User: The target is the ribosomal subunit interface protein from Pseudomonadota.

Target sequence: MQIQLNTDRNIHGDDRMAEIARGIVTAGLGSLAGRLTRVEVHLQDVNGHKGGPDDIRCAMEARPEGLQPLSVTETAASVEAALKGATAKLRRVLESTFGKHDTRHPH

Starting minibinder sequence: PPKLSDDELVDLMAKYSRAFSDAEDEESKIKVYKRVKREVPDSIYKQIMDLGRRIAREAEKYEEKYGQEAILALILANKLEKYDRLLQ

A model of the two together, with the target as the first chain:
Amino acid sequence: MQIQLNTDRNIHGDDRMAEIARGIVTAGLGSLAGRLTRVEVHLQDVNGHKGGPDDIRCAMEARPEGLQPLSVTETAASVEAALKGATAKLRRVLESTFGKHDTRHPH
Amino acid sequence: PPKLSDDELVDLMAKYSRAFSDAEDEESKIKVYKRVKREVPDSIYKQIMDLGRRIAREAEKYEEKYGQEAILALILANKLEKYDRLLQ
């Protein structure tokens, strides 16, 4: 599973941030990570001037092998919380998606 | 300069976002970015980036109206911002 990190101009997206994102996504997906070819992670600082400085949005696009891409989004007070929340949403969507495929009638 | 509606911008952004999604490696993604820069006039490009920021701030509103295309539009704006930085 390849993880690609994209950040906006308000978030420093260096190698350390990429490593943090990889760790959170890999841990949160567990065994499901082996069924994905790619996860694209998008981090934005969407507001610092009205609701406080900590409005972080994480969008994730996952590409399951042989299936259409899936996307989720999560807003949180920190980069770590946004990553964890988006990963949990992604895991739930993937579990539902793979459950439907695993139960379909092959004939 | 022509000003596009949010509906027109979201549709355009979702189309390019799908092109980025189909590009699996960095070389292919750079080709998609260069295609956007070539095909999209500067004034429309600015409108795309402005709408991307609005979607990021009001995600529930845009997701309610546009569904998954709102997320795709947000992702496009993020990818364009990335390559604007990397490629100047």

Advisor: All structures and binding effects discussed here are computed predictions, not experimental measurements.

User: Is the interaction likely to be reinforced by changing the binder with S21R and K29H?

Advisor: No, likely undermined. The binder's Ser21 hydrogen-bonds with the target's Arg38, Glu61 and Arg63, while its Lys29 forms a salt bridge with target Glu40. The variant cannot be placed reliably. A long, positive arginine may fit poorly beside the target's arginines, and histidine may not sustain the salt bridge, but neither change is isolated.

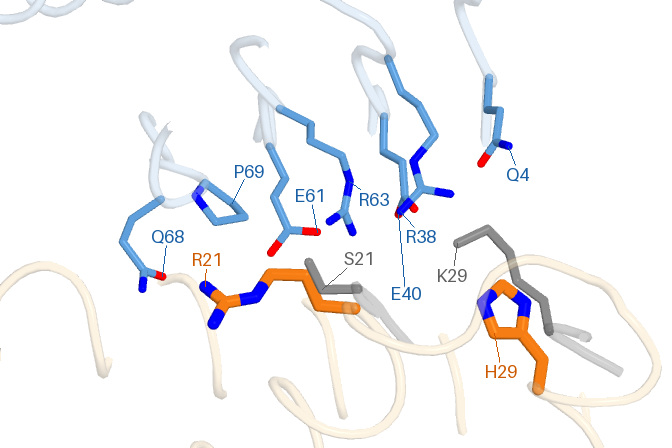
S21R and K29H near target Arg38, Glu40, Glu61 and Arg63, with old side chains gray, new ones orange and target residues blue. In every panel, a dashed line is a polar contact in that particular model; the description keeps to bonds found in a majority of the models.

User: Is the Q68Y variant a weaker or stronger partner?

Advisor: Weaker, the predictions suggest. The binder's Gln68 only grazes target Ser71, yet tyrosine leaves the binding arrangement uncertain. A rigid ring may be too bulky here.

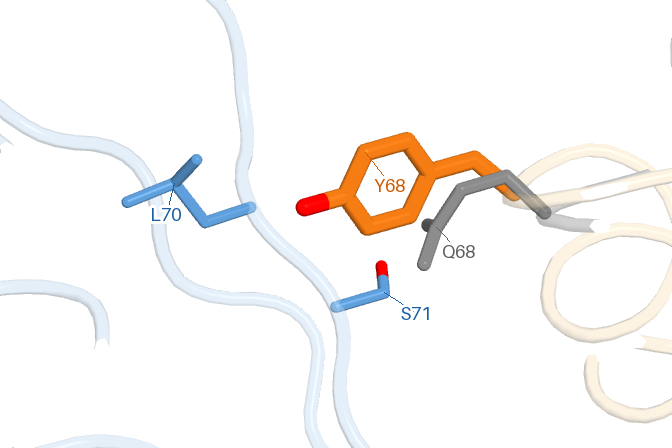
Q68Y with target Leu70 and Ser71.

User: In which direction does N78D push binding?

Advisor: Nowhere; predicted binding stays put. The binder's Asn78 brushes target His42 and Gln44, whereas aspartate makes a salt bridge with target Arg57. The cost of pulling water off the charges may cancel that attraction. The starting design remains the current lead.

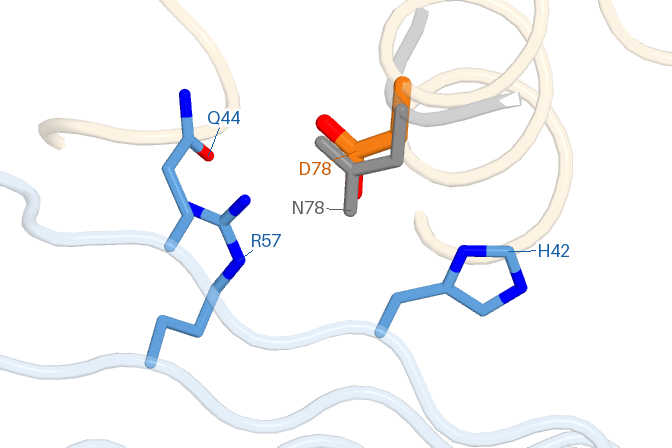
N78D with target His42, Gln44 and Arg57.

User: Imagine the current lead with only L72A added. How would its affinity compare?

Advisor: Comparable, by prediction, so the change is not kept. The binder's Leu72 hardly reaches target Glu61, and alanine makes no lasting contact, so little seems to be lost. A new hydrogen bond from binder Lys29 to target Gln4 brings no net gain.

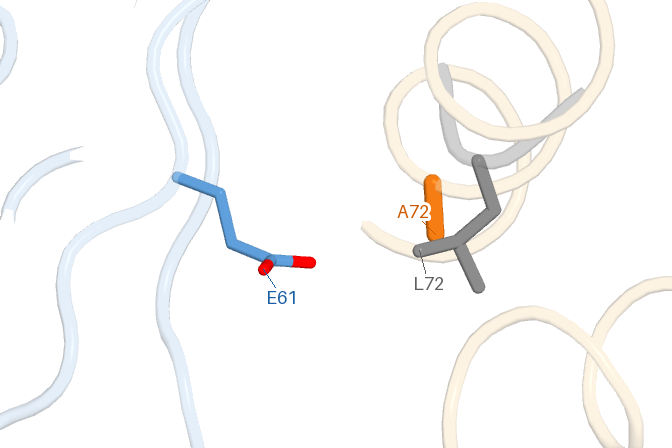
L72A with target Glu61.

User: Is L74V likely to hurt the interaction?

Advisor: No, it probably stays the same. The binder's Leu74 rests against target Arg57, while the shorter valine only skims Arg57 and Gln44. Binder Glu63 gains a salt bridge with that arginine, perhaps compensating. The current lead keeps leucine.

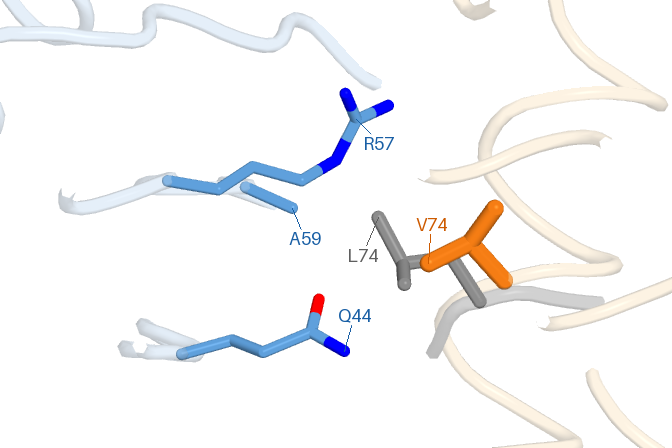
L74V with target Gln44, Arg57 and Ala59.

User: Is I71M likely to reinforce the interaction?

Advisor: No, it is likely undermined. The binder's Ile71 lies against Ser71 and Thr73 on a target strand. With methionine, no dependable arrangement emerges. A compact, branched side chain may suit this surface better than a long, flexible one.

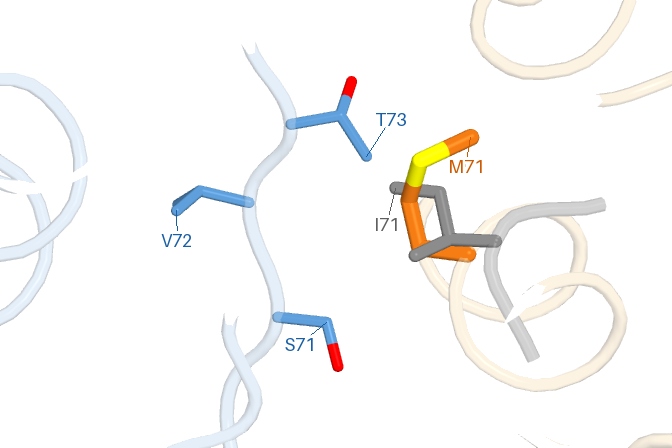
I71M with target Ser71, Val72 and Thr73.

User: Do S21R and R85E together make a weaker or stronger partner?

Advisor: Weaker, it appears from the model, which cannot settle on a placement. Besides replacing the binder's hydrogen-bonding Ser21, this candidate swaps its Arg85, which donates a hydrogen bond to the backbone of target Thr7, for a glutamate unsuited to that role. Both candidates with S21R fare worse, which casts suspicion on it without clearing its companions.

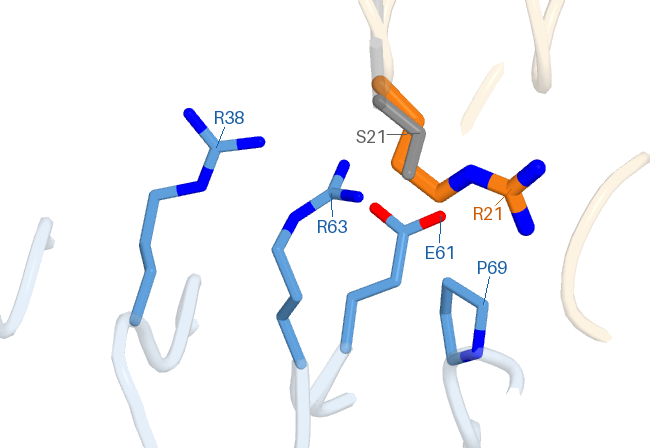
S21R with target Arg38, Glu61, Arg63 and Pro69.

User: Which way does E24N push binding?

Advisor: Neither way, as computed. Glu24, in a binder loop, lightly touches target Gln2, Gln4 and Arg38. Asparagine hydrogen-bonds to Arg38, perhaps just trading a loose charge attraction for a neutral bond. It is not carried forward.

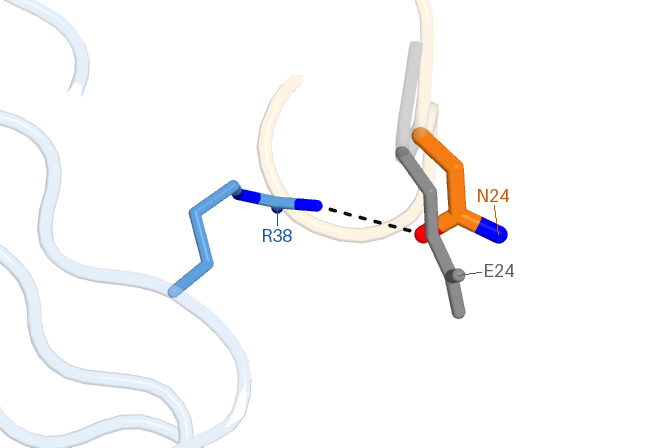
E24N with target Arg38.

User: Suppose the current lead carries E24K and I75N. How would its affinity compare?

Advisor: Far lower, by prediction, with no trustworthy placement. Lysine would bring positive charge near target Arg38, and asparagine puts a polar group where the binder's Ile75 packs against target His42. Either or both could be responsible.

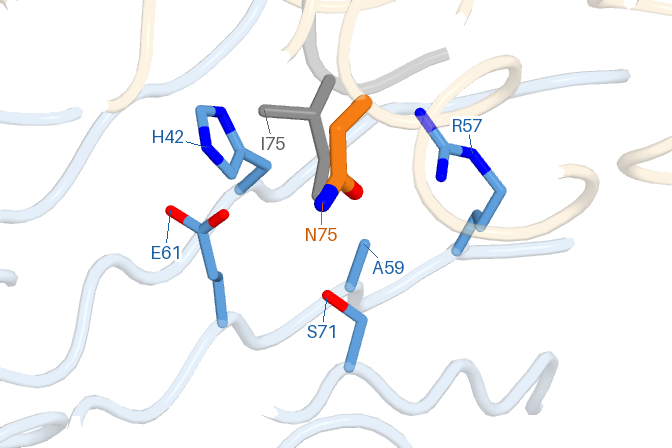
I75N with target His42, Arg57, Ala59, Glu61 and Ser71.

User: Are L12K and K79M likely to hurt the interaction?

Advisor: No, they should help, and this candidate becomes the current lead. The binder's Lys79 forms salt bridges with target Glu40 and Glu61 and leans on His42. Methionine gives up the charge pairing and packs against target Asn6 and His42, while binder Glu24 gains a backbone hydrogen bond with target Gln4.

A neutral chain may be easier to bury here than a charged one. Binder position 12 has no steady target contact before or after, so K79M is the likelier cause, though it is not tested alone.

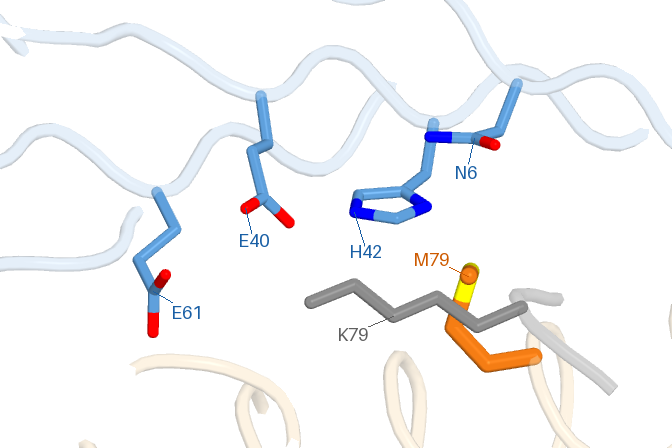
K79M with target Asn6, Glu40, His42 and Glu61.

User: Is the interaction likely to be reinforced by L74V with N78Y?

Advisor: No, likely undermined, and severely. In the current lead, Asn78 sits against target Gln44. Tyrosine spreads over target His42, Gln44 and Arg57 and hydrogen-bonds to the arginine, while valine loosens the packing of binder position 74 on that same residue. Binder Glu63 also gains a hydrogen bond to target Thr73.

These contacts do not explain so large a drop. L74V was neutral in the starting design, which hints at the tyrosine or the combination.

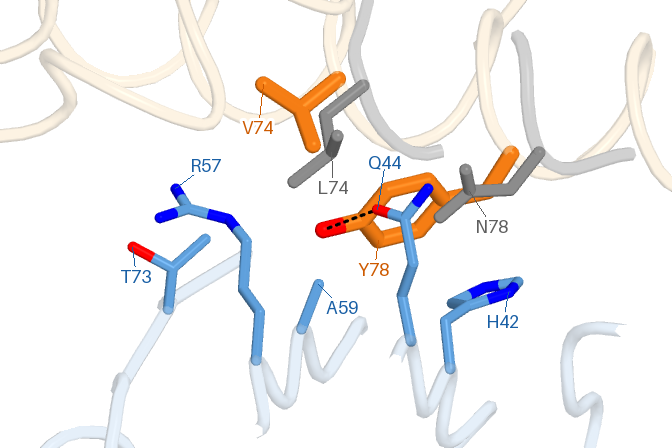
N78Y and L74V with target His42, Gln44, Arg57, Ala59 and Thr73.

User: Is the variant with R57K and K82F a weaker or stronger partner?

Advisor: Weaker, the model indicates. The binder's own Arg57 only skirts the target's Arg57, and lysine has similarly faint contact with target Val46 and Asn47. The binder's Lys82 hydrogen-bonds to target Asn6, whereas phenylalanine merely brushes Asn6 and Thr7. Losing that bond is a plausible cause, though the changes are not separated.

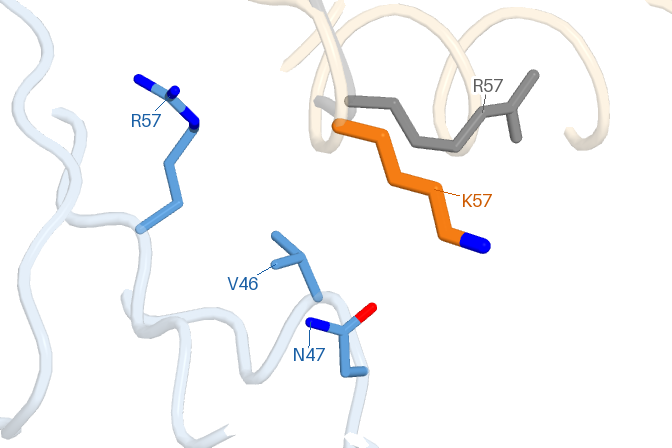
R57K with target Val46, Asn47 and Arg57.

User: In which direction do E24L and Q68A push binding?

Advisor: Sharply downward, as modelled. In the current lead, Gln68 lies against target Ser71 and hydrogen-bonds to its backbone; alanine loses both contacts. Leucine at binder position 24 lacks the backbone hydrogen bond with target Gln4 and only grazes Gln4 and Arg38. Both losses may contribute.

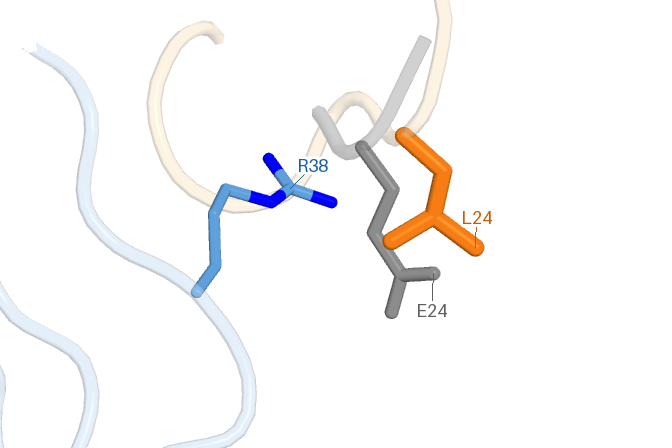
E24L with target Arg38.

User: Imagine the current lead with A56G and Q68A. How would its affinity compare?

Advisor: Lower, the model predicts. Glycine preserves the backbone hydrogen bond between binder Ala56 and target Arg57, but Q68A again removes the contacts with target Ser71. That shared loss suggests the glutamine matters, although glycine could also loosen its helix.

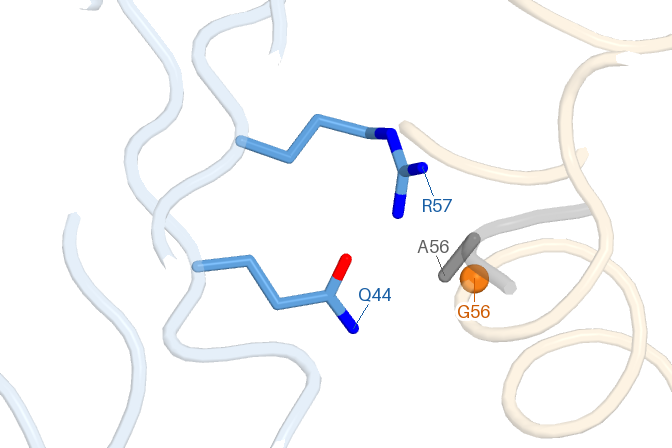
A56G with target Gln44 and Arg57.

User: Is A56L likely to hurt the interaction?

Advisor: No, it should help, and it joins L12K and K79M in the current lead. Where the binder's Ala56 offers a backbone hydrogen bond to target Arg57, leucine packs against target Gln44, Val46 and Arg57. The larger nonpolar side chain seems to cover surface that alanine cannot reach.

Elsewhere, binder Glu63 and Asn78 gain hydrogen bonds to target Thr73 and His42, respectively, and binder Arg85 loses an unfavorable charge contact with target Arg9.

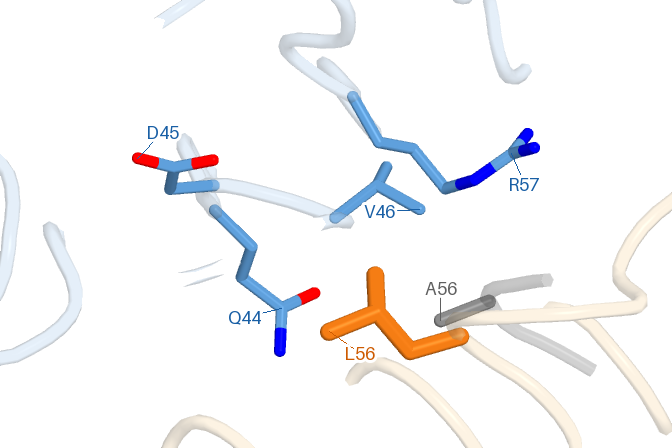
A56L with target Gln44, Asp45, Val46 and Arg57.

User: Are E24D and L72P likely to reinforce the interaction?

Advisor: No, they likely undermine it. Aspartate at binder position 24 keeps the backbone hydrogen bond with target Gln4 and adds a salt bridge with Arg38. Proline loses Leu72's faint contacts with target Glu61 and Ser71, and nearby binder Gln68 lets go of Ser71. Since alanine was tolerated at position 72, proline distorting the helix is a reasonable guess, though unproven.

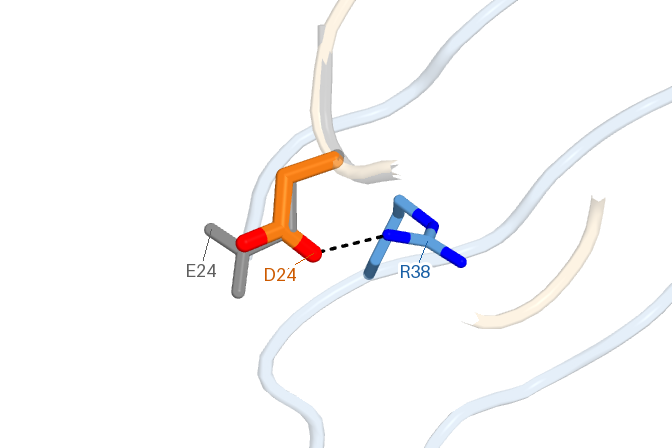
E24D with target Arg38.

User: Which design is best overall?

Advisor: The one carrying L12K, A56L and K79M. It is predicted to bind far better than the starting design, with a confidently modelled interface.

Final sequence: PPKLSDDELVDKMAKYSRAFSDAEDEESKIKVYKRVKREVPDSIYKQIMDLGRRILREAEKYEEKYGQEAILALILANMLEKYDRLLQ

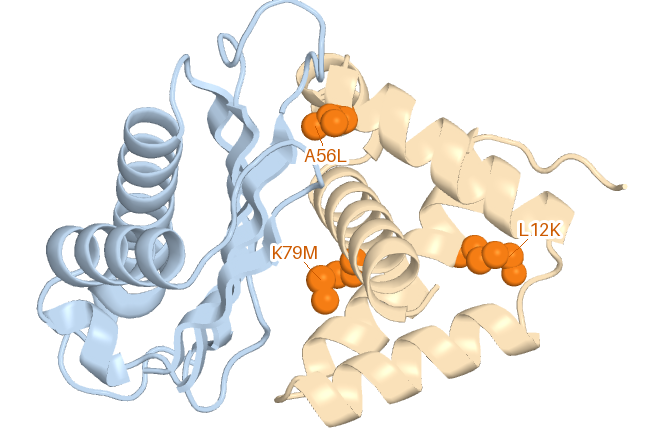
The final complex, with the target pale blue, the binder pale orange and side chains that differ from the start as orange spheres.

User: What does this target want from a binder?

Advisor: The predictions favor nonpolar packing across its strands. That means binder Leu56 against target Gln44, Val46 and Arg57, Ile71 along target Ser71 to Thr73, Ile75 on target His42 and Ala59, and Met79 on target Asn6 and His42.

Around these, they favor keeping the binder's polar contacts: small Ser21 with target Arg38, Glu61 and Arg63, Gln68 with target Ser71, and Lys82 with target Asn6. Binder Asp22, Lys29 and Glu63 supply complementary charges for target Arg63, Glu40 and Arg57, respectively.

They disfavor tyrosine at binder position 68 and methionine at 71. Evidence from paired changes also cautions against arginine at 21, lysine or leucine at 24, alanine at 68, proline at 72, asparagine at 75, tyrosine at 78 and phenylalanine at 82. An added salt bridge or hydrogen bond need not improve predicted binding; here, the gains accompany well-fitted nonpolar side chains.